Shaping a nanobody to the toxin HigB-1

The nanobody in this study covers a patch of helices and loops on HigB-1, a bacterial toxin, where charged and polar side chains mingle with hydrophobic ones. All structures and binding changes here come from computation, and none from experiment.

Target: MILSFKDKRTEQIREGRATRMDAALQRKAQLKLRYIAVAIDVNDLRSPPGNRLEKLTGDRKGTYSIRVNQQYRSCFRWTPQGAKEVEFTDYH

Starting nanobody: QVQLQESGGGLVQAGGSLRLSCAVSGISISGYSIYWYRQAPGKQRELVAIIYITGNIGYADSAKGRFTISRDNTKNTVYLQMDNLKPEDTAVYYCNASRSDREYWGQGTQVTVSS

Numbering is sequential along each chain, not an antibody scheme. Residues belong to the nanobody unless assigned to the target. Each design is built from and compared with the incumbent, the best design so far.

1. Problem: What does R99→F do in CDR3, where arginine grazes target S47 and P49? Solution: It is predicted to impair binding, and the starting design stays. The variant cannot be placed reliably on the toxin. A rigid aromatic ring may suit this loop position poorly.

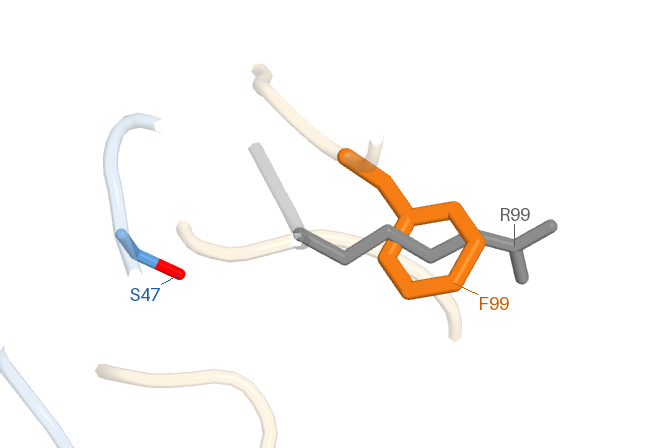
R99→F beside target S47, with the old side chain gray, the new one orange and target residues blue. These views use one predicted model apiece and draw its polar contacts as dashes; the discussion ignores those that don't recur across predictions.

2. Problem: What about S30→T + G58→A? S30 in CDR1 has no lasting target contact, and G58 in CDR2 skims target V38. Solution: The pair is predicted to improve binding and becomes the incumbent. T30 still makes no steady contact, but A58 rests against target V38. Meanwhile, I50 loosens from that valine, and D61 loses its salt bridge to target R14. A methyl group meeting a hydrophobic side chain plausibly helps, though neither substitution is tested alone.

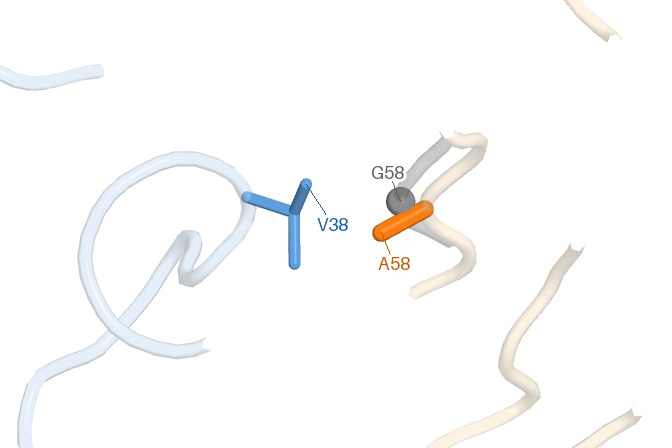
G58→A beside target V38.

3. Problem: How does S100→G fare, given that this CDR3 serine only brushes target R46 and P49? Solution: The design is expected to be a much weaker binder and is dropped. No dependable binding mode emerges. Glycine may make the loop too flexible.

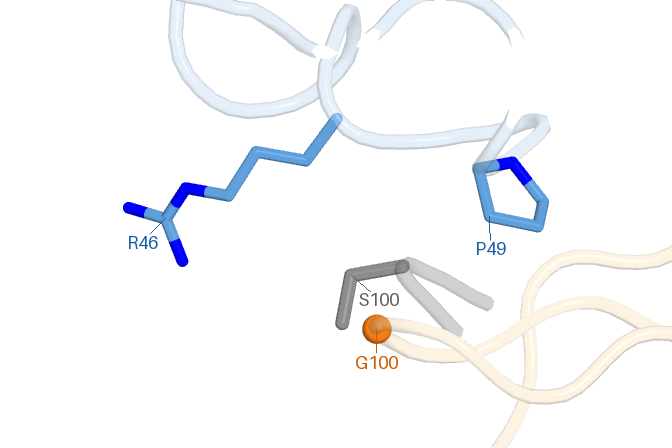
S100→G near target R46 and P49.

4. Problem: What happens with S98→I + S100→W? S98 lies against target P48, while S100 lightly touches target R46 and P49. Solution: Predicted binding is far worse, with no convincing placement, so both serines stay. The bulkier side chains may crowd the target's loop, but either could be responsible.

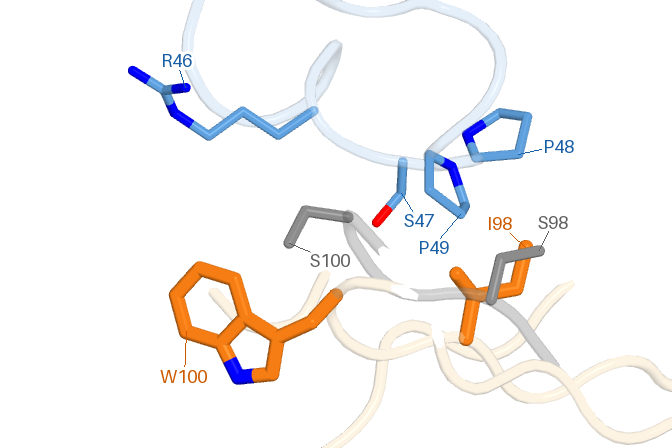
S98→I + S100→W near target R46, S47, P48 and P49.

5. Problem: What follows from Y52→F + R99→M? Y52 in CDR2 leans on target D44, and R99 skirts target residues 46 to 49. Solution: The pair is predicted to impair binding severely and is discarded. Its position on the toxin is uncertain. Removing a hydroxyl near an aspartate could be costly, as could the methionine's effect on CDR3.

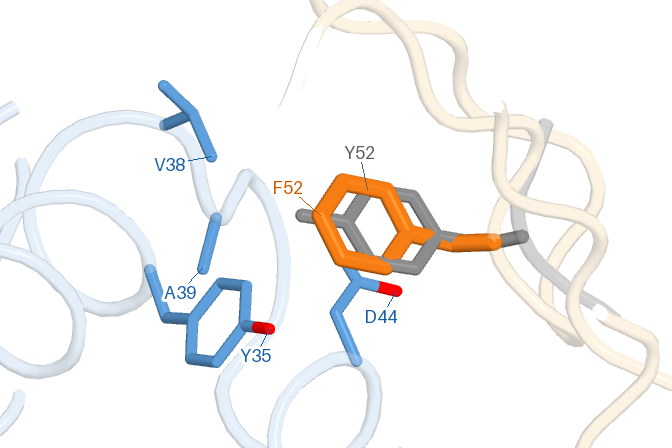
Y52→F near target Y35, V38, A39 and D44.

6. Problem: Where does T54→N + S100→R lead? T54 in CDR2 just reaches target D44, and S100 brushes target R46 and P49. Solution: This design is predicted to bind far worse and is set aside, with no trustworthy complex to inspect. Arginine might be repelled by target R46, although the asparagine cannot be ruled out.

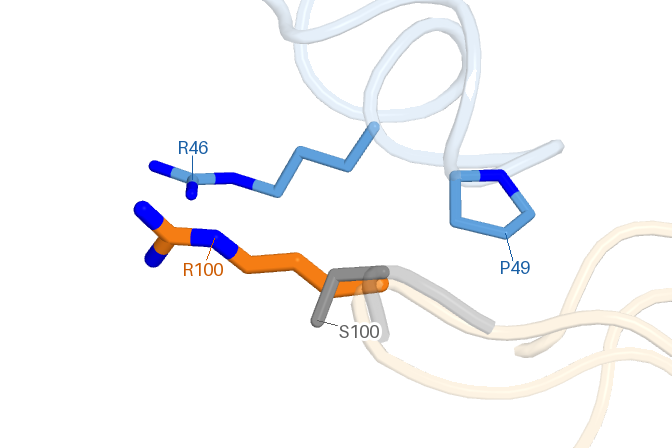
S100→R near target R46 and P49.

7. Problem: What is the effect of E103→D, which shortens a CDR3 side chain resting on target P49? Solution: A weaker binder is expected, so glutamate stays. Aspartate keeps both the charge and the proline contact, leaving the difference unexplained by the contacts.

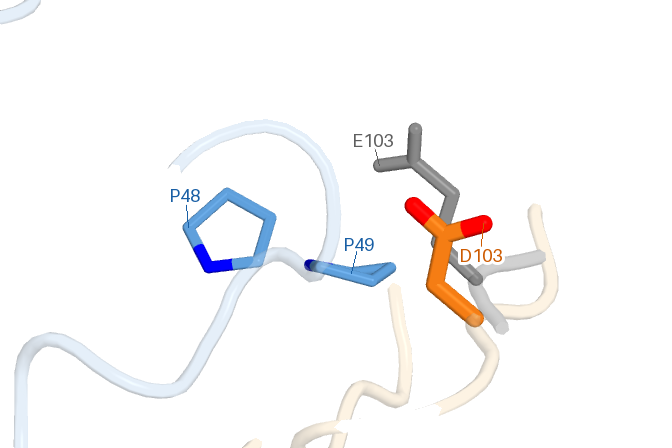
E103→D beside target P48 and P49.

8. Problem: How does R99→T compare, replacing the arginine that skirts target residues 46 to 49? Solution: It is predicted to improve binding and joins the incumbent. Threonine touches the same residues just as lightly, but neighbouring S100 now settles against target R46. The benefit may be indirect: a small, branched residue could shape CDR3 in a way that arginine and phenylalanine do not.

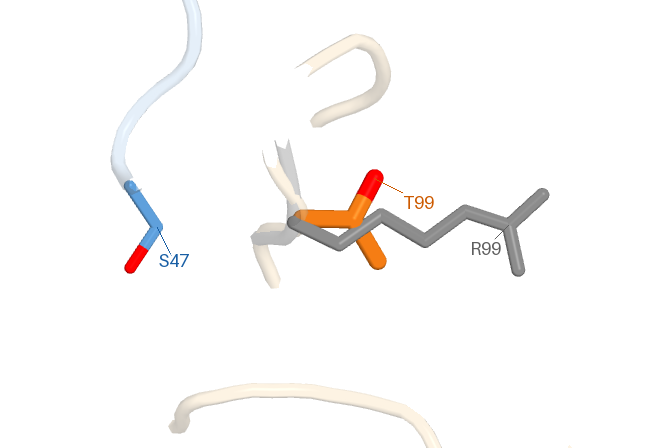
R99→T beside target S47.

9. Problem: With S100 now against target R46, what does S100→D do? Solution: The design is predicted to bind much worse and is not kept. Instead of pairing with target R46, aspartate forms a salt bridge and a backbone hydrogen bond with target K32. It also contacts target P48 and G50, hydrogen-bonding to the glycine's backbone. These new partners suggest a shifted, less favorable fit.

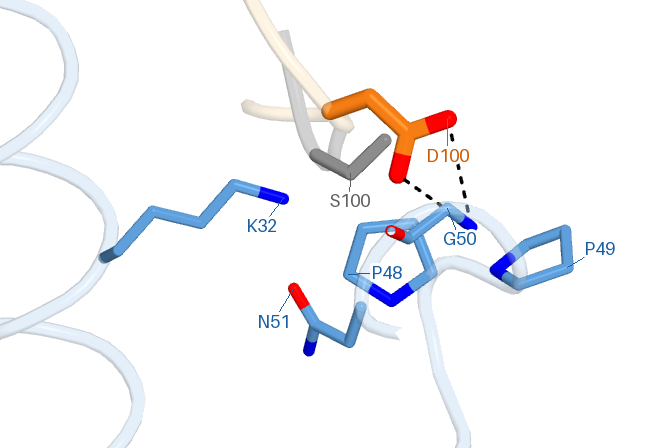
S100→D near target K32, P48, P49 and G50, with the old binder laid onto the new pose.

10. Problem: What comes of Y35→N + D101→V? The nanobody's Y35, in CDR1, nestles against target Y35, S47 and P48, hydrogen-bonding to that serine's side chain and backbone. D101 in CDR3 grazes target P49. Solution: Predicted binding falls sharply, no reliable arrangement appears, and the incumbent stands. Asparagine probably cannot match the tyrosine's reach or surface, though the valine may contribute too.

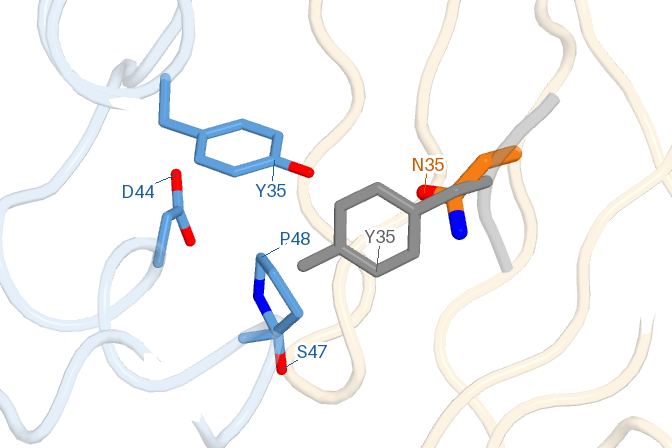
Y35→N in the nanobody, near target Y35, D44, S47 and P48.

11. Problem: How does S98→D behave where serine lies against target P48? Solution: A much weaker binder is expected, and serine remains. The variant has no well-defined placement. This spot may be too snug for larger residues, which would also fit the earlier isoleucine design, and proline offers no partner for a charge.

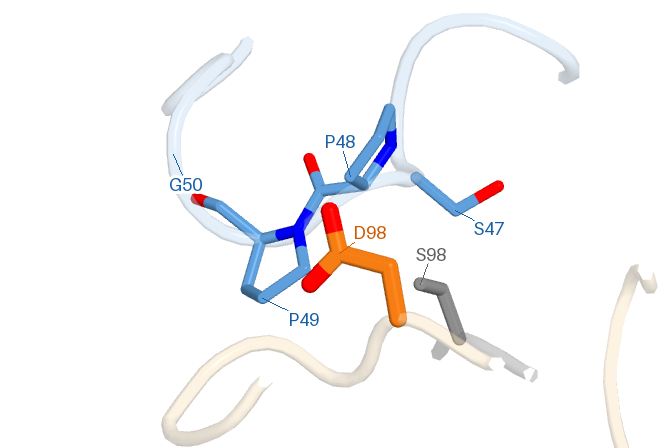
S98→D near target S47, P48, P49 and G50, with the variant laid onto the earlier design's pose.

12. Problem: What about S33→H + N56→Q? S33 in CDR1 hydrogen-bonds to target S47, and N56 in CDR2 sits against target I40. Solution: Together they are predicted to impair binding greatly and are rejected. The complex cannot be modelled with confidence. Both side chains grow, so either might disturb a close fit.

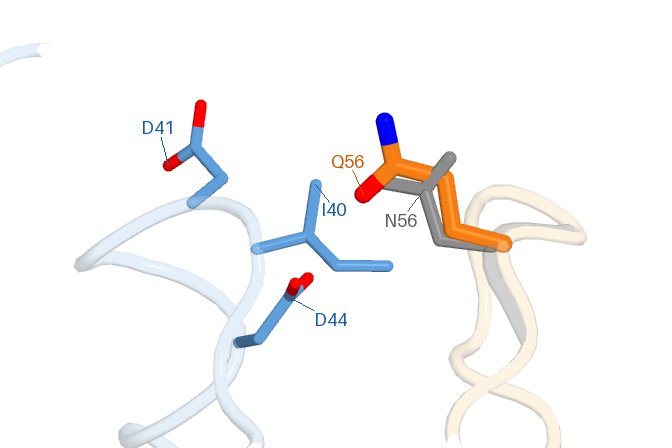
N56→Q near target I40, D41 and D44, with the variant laid onto the earlier design's pose.

13. Problem: What does S100→G do alongside T99, with the serine resting on target R46? Solution: The design is predicted to bind far worse, so S100 stays. Glycine makes only glancing contact with target R46 and P49. Serine probably supplies both useful contact and some restraint on the loop.

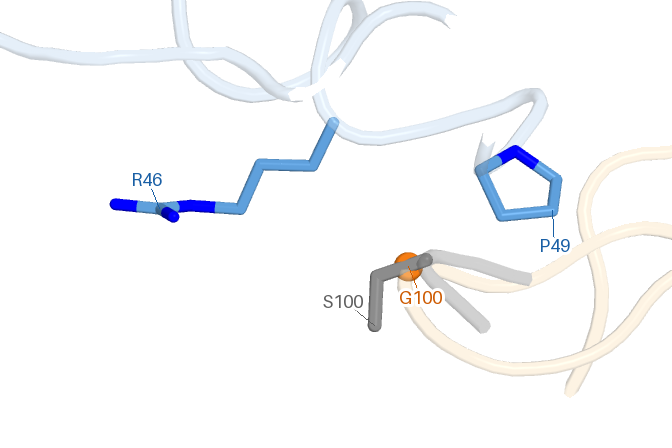
S100→G near target R46 and P49.

14. Problem: What does T54→S change, where threonine just reaches target D44? Solution: This design is expected to be a stronger binder and takes over as incumbent. Both S54 and nearby N56 now hydrogen-bond to target D44. Shedding a methyl group while keeping the hydroxyl may let these donors approach the carboxylate.

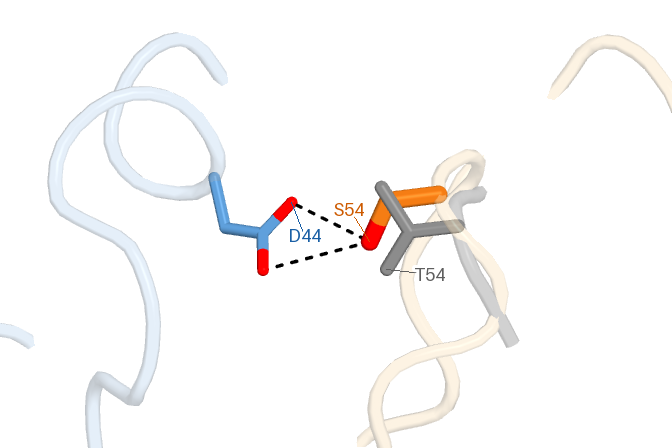
T54→S beside target D44.

15. Problem: How does T99→H + E103→V fare? T99 skirts target residues 46 to 49, and E103 rests on target P49. Solution: The pair is predicted to bind much worse and is left behind. Both new residues merely graze target P49, and S100 loses its close contact with target R46. CDR3 seems to sit less snugly, through either substitution or both.

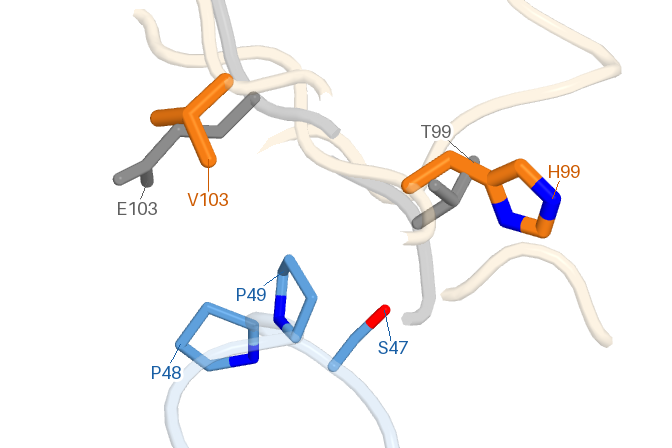
T99→H + E103→V near target S47, P48 and P49.

16. Problem: What happens with I50→L in CDR2, where isoleucine lightly touches target V38? Solution: Modelled binding is far worse, with no credible placement, and isoleucine is retained. So faint a contact does not explain this. Isoleucine's branching may help support the nanobody's own binding face.

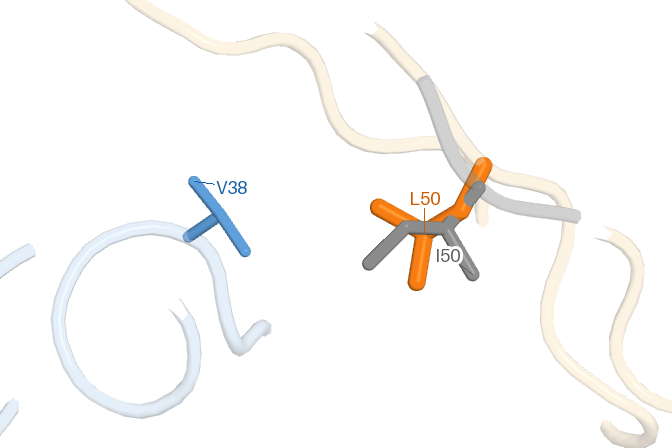
I50→L beside target V38.

17. Problem: What results from A58→G + T99→R, which restores two starting residues? A58 rests against target V38, and T99 skirts target residues 46 to 49. Solution: The reversal is predicted to impair binding, so the incumbent holds. R99 keeps the same light contacts, but G58 only skims target V38, and S100 slips from target R46. Framework residue L47 gains contact with target V38, apparently too little to compensate.

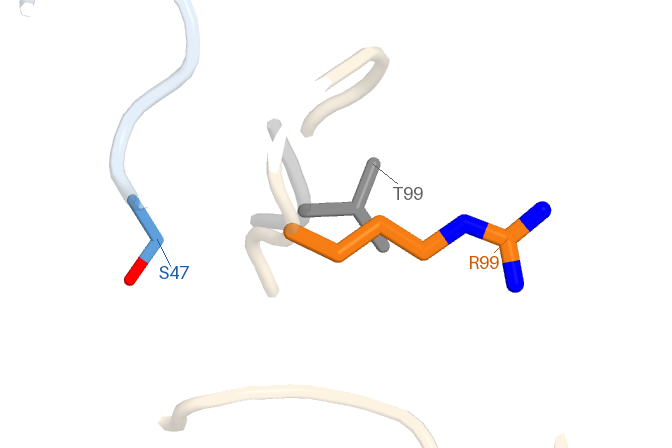
T99→R beside target S47.

The best design overall is design 14, carrying S30→T + T54→S + G58→A + R99→T. It is predicted to bind far better than the starting nanobody, and its interface is modelled with moderate confidence.

Final nanobody: QVQLQESGGGLVQAGGSLRLSCAVSGISITGYSIYWYRQAPGKQRELVAIIYISGNIAYADSAKGRFTISRDNTKNTVYLQMDNLKPEDTAVYYCNASTSDREYWGQGTQVTVSS

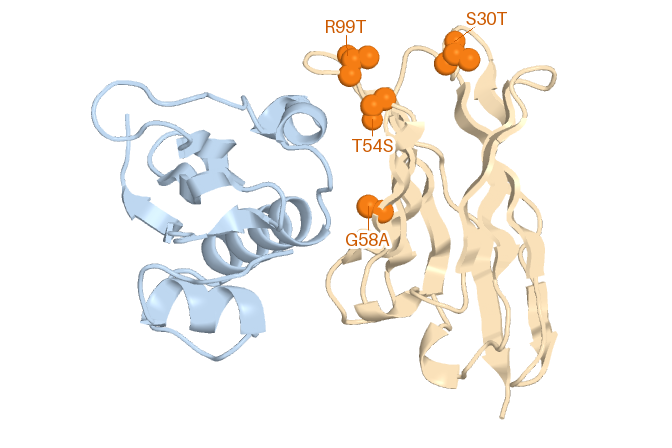
The final complex, with the target pale blue, the nanobody pale orange and side chains that differ from the start shown as orange spheres.

So what does HigB-1 want? The predictions favor an aromatic, hydrogen-bonding core: the nanobody's Y35 meets target Y35, S47 and P48, while S33 also bonds to target S47. In the framework, Y37 and L47 engage target Y35, and Q44 meets target R27. In CDR2, they favor small hydrogen-bond donors, S54 and N56, at target D44, with Y52 alongside. N56 also covers target I40, a small hydrophobic A58 meets target V38, and position 50 prefers isoleucine to leucine.

In CDR3, the predictions favor compact, uncharged residues: S98 against target P48, T99 beside it and S100 against target R46, followed by glutamate rather than aspartate at 103 on target P49. They argue against aspartate at 98 or 100, glycine at 100 and phenylalanine at 99. Other bulky residues in this stretch, and replacements for S33, Y35, Y52 or N56, also look risky, though that evidence comes from paired substitutions.